Fitting a nanobody to the surface of Slr1614

This site on the bacterial protein Slr1614 poses a mixed chemical problem. Acidic side chains and exposed backbone lie beside small nonpolar patches, so a binder has to cover the greasy parts while offering partners to the polar groups it takes out of water. Here a script makes substitutions in a nanobody, each time starting from the best design so far, called the parent. All structures and binding outcomes are computed, and none has been checked by experiment.

The target sequence: MFLHITAVTYLHEYQIDVLFNNGRRGVVDLRCELNGKMFEPLRELPLFAQVAIDPELETVVWPNGADFAPEFLYYLAFRDDPALQEQFQRWGYCAAPVEPRQTERRAPKRQKKPSARRVPVA

The starting nanobody: QVQLVESGGALVQPGGSLRLSCAASGFTFSINFMRWYRQAPGKEREWVAGIFIGTGYTSYEDSVKGRFTISRDDARNTVYLQMNSLKPEDTAVYYCAKIEFRGGRVIPDYWGQGTQVTVSS

This is the structural model for those sequences.
Amino acid sequence: MFLHITAVTYLHEYQIDVLFNNGRRGVVDLRCELNGKMFEPLRELPLFAQVAIDPELETVVWPNGADFAPEFLYYLAFRDDPALQEQFQRWGYCAAPVEPRQTERRAPKRQKKPSARRVPVA
Amino acid sequence: QVQLVESGGALVQPGGSLRLSCAASGFTFSINFMRWYRQAPGKEREWVAGIFIGTGYTSYEDSVKGRFTISRDDARNTVYLQMNSLKPEDTAVYYCAKIEFRGGRVIPDYWGQGTQVTVSS
Repeated sequence: MFLHITAVTYLHEYQIDVLFNNGRRGVVDLRCELNGKMFEPLRELPLFAQVAIDPELETVVWPNGADFAPEFLYYLAFRDDPALQEQFQRWGYCAAPVEPRQTERRAPKRQKKPSARRVPVA
Repeated sequence: QVQLVESGGALVQPGGSLRLSCAASGFTFSINFMRWYRQAPGKEREWVAGIFIGTGYTSYEDSVKGRFTISRDDARNTVYLQMNSLKPEDTAVYYCAKIEFRGGRVIPDYWGQGTQVTVSS
């Protein structure tokens, strides 16, 4: 199923309640994800609270243009669900453990912000 | 009292280029989210490109990525759509819209009258 977000509600601080097109609903805490030029302004709670669904992008968006991929929000909401771990690995959010004899392989490089917008046009 | 006026539509050959303009008034331009939409005969209006004026961040519908560029001129309160490598399927009336964040949704609240783009053949 191609994942979309159909509704969002601001809860408090950096938490949002997200409804996905597969009928699942989850709370996502974005406190640790608001880094870098695009996302740092969202640390201001009055701006963060203005989250909305963009029907054209089919995901959440903020008034400054920031957004997140539905797959990333799904991962954050349900990261502990045993039934979803294989899917999260396919999306690149969880790496399979590396066996000790192959050297310690550090967890995958920090994933890029999934829906980072293009660099602003000058 | 928001006004949006599109211009620049014309008849062009496939492979040609056009630049559309959307002159805006009646609101604080620099803090707004603006989009271009288009409507082909017999079809629903569809999103083409968008720009957050304050940050300059842009987004594009997949079929126009790499061919169209949205931009703005803050001094003239104007948004542009540069369209290159035009195809017959780009034929449509192009509309500029001012976008509002309302009730948890992004809504195109104000529209211009549109400008016709025709790509022959």

Numbering runs sequentially along each chain and follows no antibody scheme. At the start, the nanobody's R35 forms a salt bridge with target D54, and its framework W47 rests against target E56 and L57. CDR2 covers the target loop from P63 to G65, while G104 and V106 in CDR3 make backbone hydrogen bonds with target I53.

The first design, F101W in CDR3, is predicted to bind more tightly and becomes the parent. The phenylalanine lies against target A52, V61, W62 and P63. Tryptophan keeps the P63 contact and adds a hydrogen bond to the backbone of target Q50, something a phenyl ring cannot offer. Elsewhere, nanobody Y37 gains a hydrogen bond to target E56 and nanobody F52 reaches target V61, so the benefit may be spread across the interface.

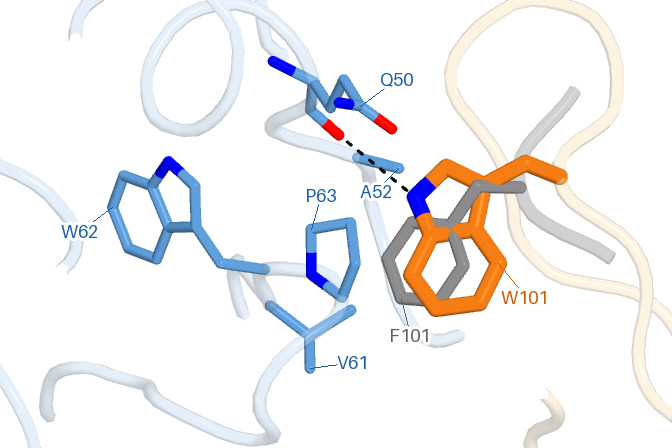
F101W, with the old side chain in gray, the new one in orange, and target Q50, A52, V61, W62 and P63 in blue. Throughout, dashed lines are the polar contacts of just the one model drawn; only those that persist from model to model count as bonds in the text.

R105Y, also in CDR3, is expected to help and is carried forward. Both side chains lean on target I53, but tyrosine also hydrogen-bonds to the backbone of target T6. A ring with a polar tip seems to suit this pairing of a nonpolar side chain with accessible backbone.

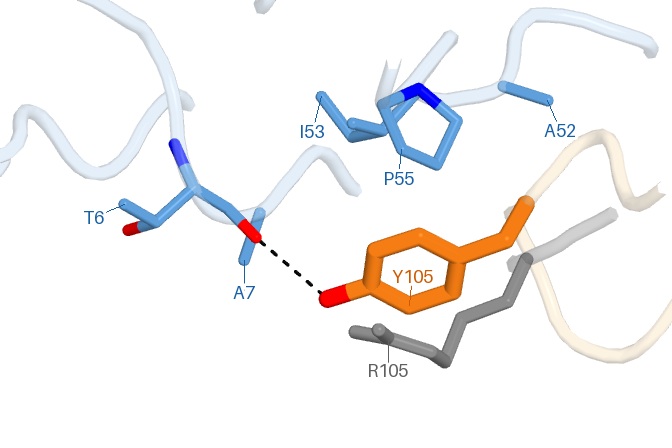
R105Y beside target T6, A52 and I53.

With R35K in CDR1 and Y57I in CDR2, the nanobody is more likely to bind, by the model, and both substitutions join the parent. Lysine preserves arginine's salt bridge to target D54 and its contact with E56. Isoleucine touches target M38, where tyrosine touches both M38 and G65. These contacts do not explain the gain, and this design cannot assign it to either substitution.

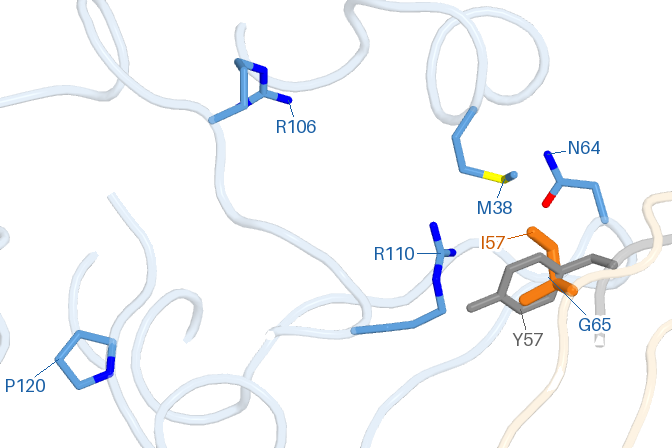
Y57I near target M38, N64 and G65.

F52D in CDR2 is expected to hurt badly. The parent's phenyl ring covers target P63, N64 and G65, and with aspartate the model cannot place the nanobody reliably. A short, charged side chain is probably a poor replacement for a flat face laid against proline and backbone.

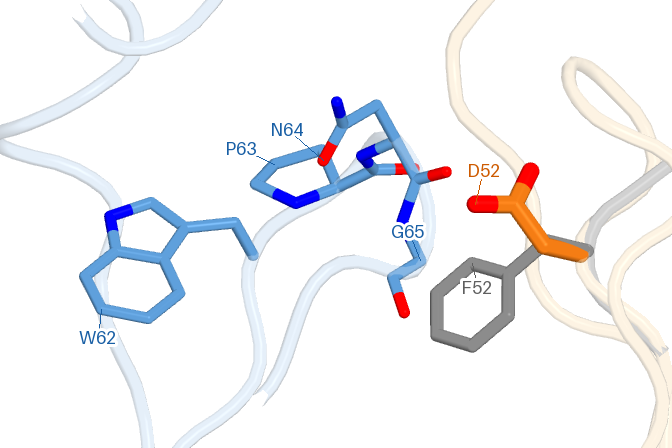
F52D laid onto the parent's pose, with target W62, P63, N64 and G65.

Combining K35N with T58S makes binding far less likely, by the model, and no dependable pose emerges. Nanobody K35 pairs with target D54 in the parent, whereas T58 has no consistent partner. Losing the positive charge beside an acidic patch is the likelier cause, though the substitutions are not tested separately.

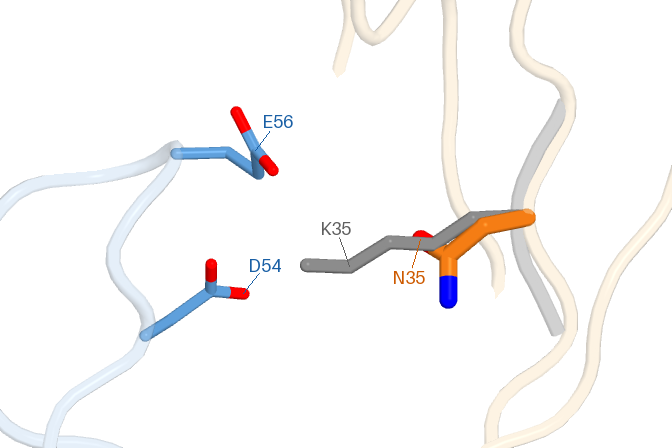
K35N laid onto the parent's pose, with target D54 and E56.

The V106L design is predicted to bind more weakly. Leucine retains valine's backbone hydrogen bond with target I53 and its contact with D54, and it also reaches target A52 and V61. Touching more of the target brings no benefit here, perhaps because the longer side chain fits less comfortably beside the paired backbones.

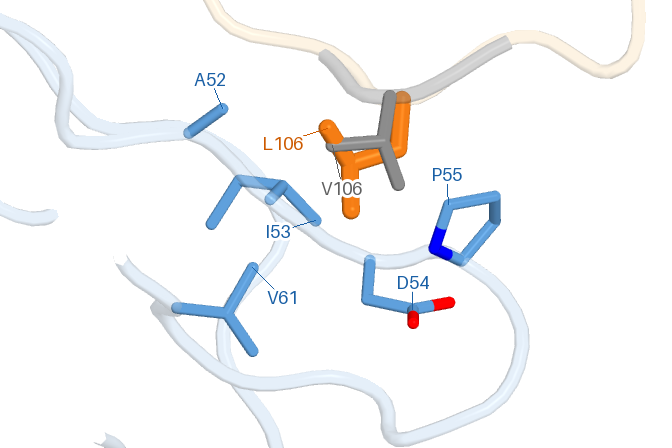
V106L among target A52, I53, D54 and V61.

Together, I57Y and W101K are expected to do considerable harm. In the parent, I57 touches target M38, and W101 now sits against target A52, W62 and P63 without its earlier hydrogen bond. The variant has no trustworthy placement. Putting a charge on that largely nonpolar patch is a plausible cause, but the change at nanobody position 57 may share the blame.

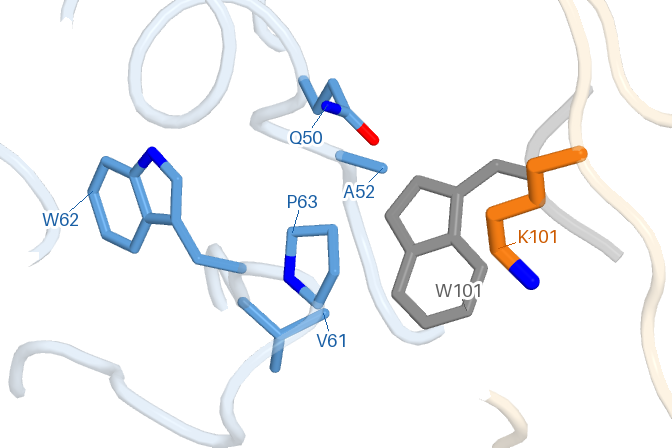
W101K laid onto the parent's pose, with target A52, W62 and P63.

Pairing I57Y with Y105R restores two starting residues, and predicted binding is much weaker. The tyrosine at 57 still meets target M38. The arginine at 105 loses the hydrogen bond to target T6 and only grazes target A52 and I53. That is the visible loss, although it need not account for the whole decline.

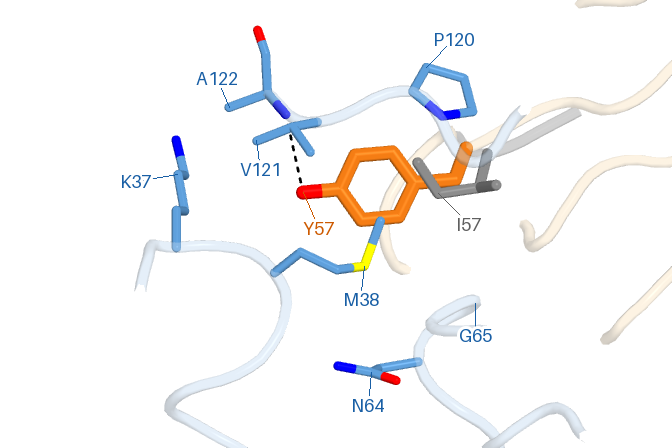
I57Y near target K37, M38, N64 and G65.

W101L leaves the nanobody far less likely to bind, by the model. Leucine touches the same target residues as tryptophan, A52, W62 and P63, but the nanobody shifts. Its K35 loses contact with target E56, and its Y105 lets go of target T6 and I53. The large ring may therefore help hold the rest of the interface in position.

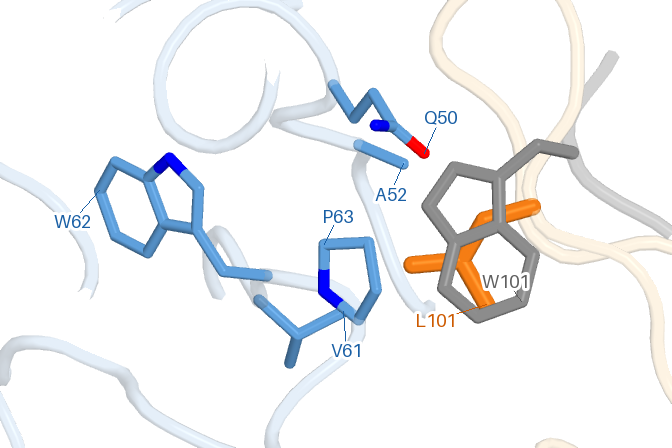
W101L beside target A52, W62 and P63.

On its own, Y105R is expected to hurt. The hydrogen bond to target T6 disappears, and steady packing against target I53 gives way to glancing contacts. The penalty is smaller than when I57Y comes with it, which suggests that isoleucine at nanobody position 57 contributes something of its own.

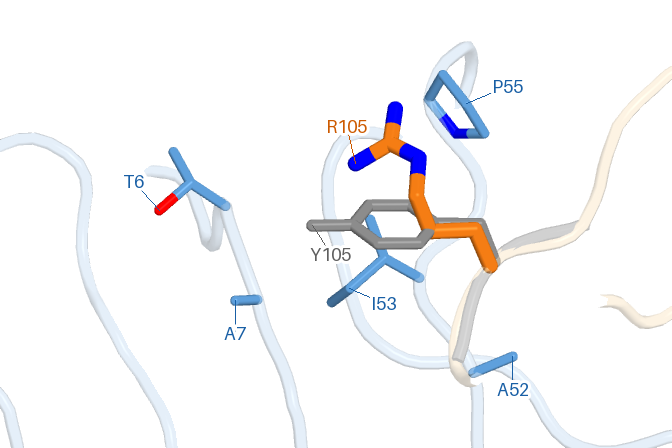
Y105R with target T6, A52, I53 and P55.

For W101Y, the prediction is much weaker binding. Tyrosine keeps target A52 and P63 but loses W62. An aromatic ring alone is apparently not enough: with phenylalanine and leucine also falling short, the position seems to favor the breadth and shape of tryptophan's fused rings.

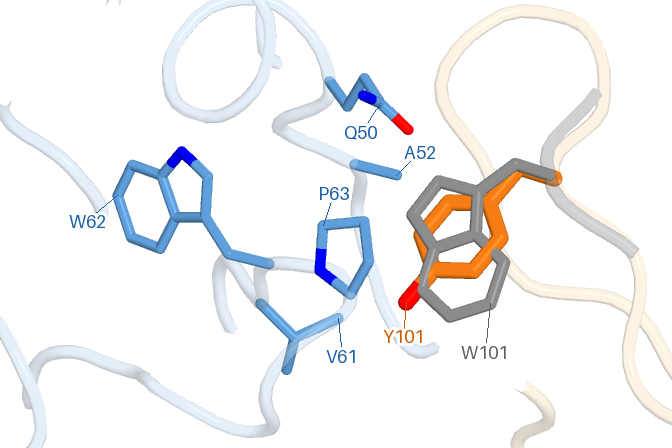
W101Y beside target A52, W62 and P63.

By the model, F52Q sharply lowers the likelihood of binding. Glutamine hydrogen-bonds to the backbone of target P63 and touches N64, but gives up the ring's packing against P63 and G65. The nanobody moves, bringing its F33 against those two target residues. Neither addition compensates, which supports the idea that this loop prefers a nonpolar face at nanobody position 52.

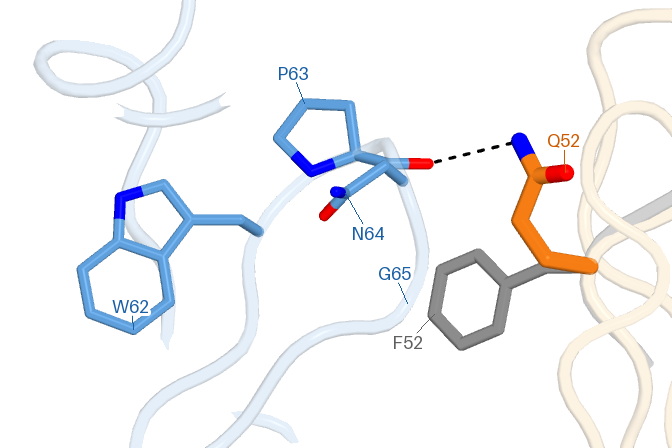
F52Q beside target P63, N64 and G65.

A design carrying F52R and S59L is predicted to bind far more weakly, and its pose is too uncertain to interpret. The parent's S59 only brushes target L57, while its F52 covers the target's P63 to G65 loop. Removing that ring is the natural suspect given the other substitutions there, though an effect of the leucine cannot be excluded.

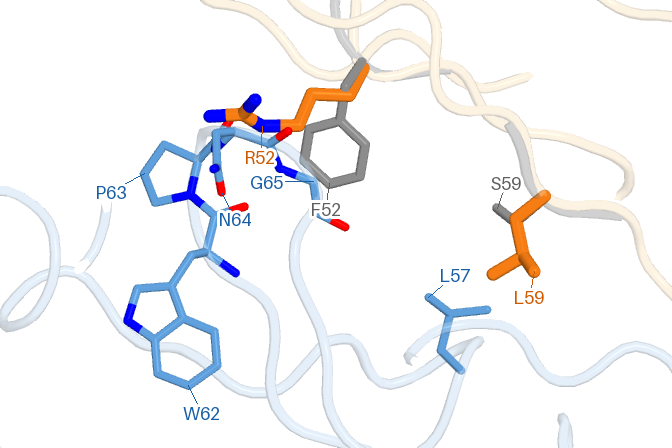
F52R and S59L laid onto the parent's pose, with target L57, P63, N64 and G65.

I57D makes the nanobody less likely to bind, by the model. Aspartate still touches target M38, so the contacts alone give no reason. A carboxylate is probably a poorer neighbor for methionine than a compact hydrocarbon side chain is.

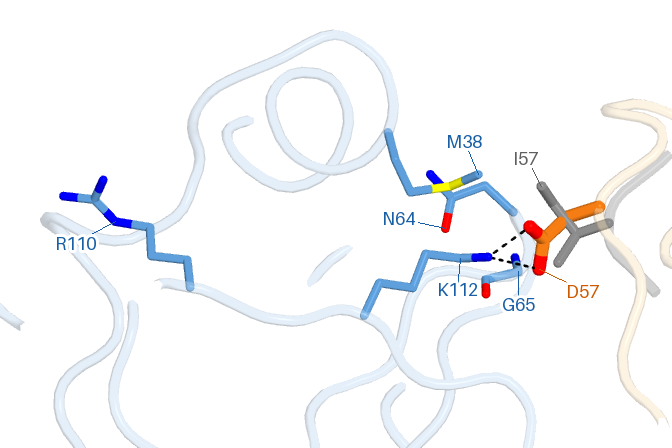
I57D near target M38, N64, G65 and R110.

V106M is expected to hurt a great deal. The backbone hydrogen bond with target I53 and the contact with D54 survive, and both the methionine and nanobody F52 gain contact with target V61. No lost contact explains the drop. As with leucine, a side chain longer than valine may be hard to accommodate.

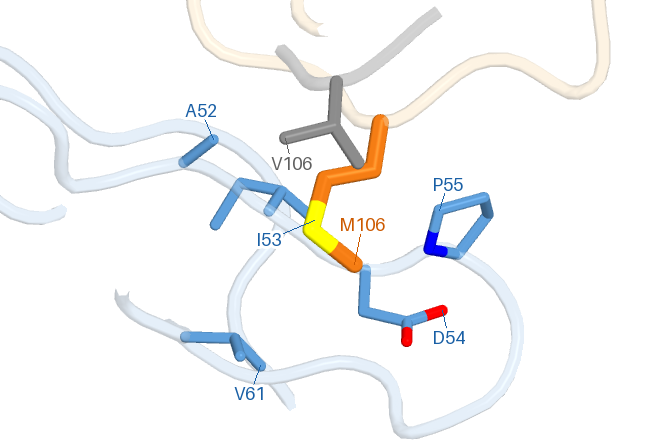
V106M among target I53, D54 and V61.

The best design overall carries R35K, Y57I, F101W and R105Y. It is predicted to bind much more tightly than the starting nanobody, and the model is confident in its interface.

Its sequence: QVQLVESGGALVQPGGSLRLSCAASGFTFSINFMKWYRQAPGKEREWVAGIFIGTGITSYEDSVKGRFTISRDDARNTVYLQMNSLKPEDTAVYYCAKIEWRGGYVIPDYWGQGTQVTVSS

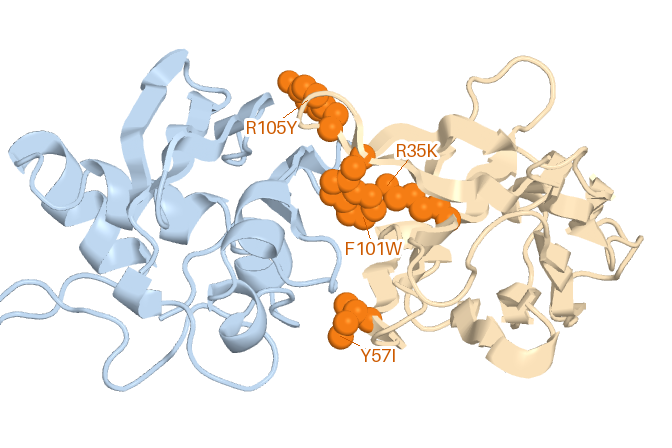
The final complex, with the target in pale blue, the nanobody in pale orange, and side chains that differ from the start as orange spheres.

For this target, the predictions favor a binder with two aromatic anchors around target P63: tryptophan at 101, which also meets target A52 and W62, and phenylalanine at 52, which extends over target N64 and G65. They favor a positive side chain at nanobody position 35 facing target D54, tyrosine at 105 spanning target I53 and the T6 backbone, and isoleucine at 57 against target M38. Compact valine is preferred at 106, where CDR3 pairs with the backbone of target I53. Nanobody Y37 and W47 beside target E56, and T55 beside target N64, complete the modelled interface, though no design varies them.

The predictions argue against shrinking either anchor or making it polar, placing an acid at nanobody position 57, lengthening the side chain at 106, and probably removing the charge at 35. An extra contact or hydrogen bond appears to help only when the side chain that brings it also fits.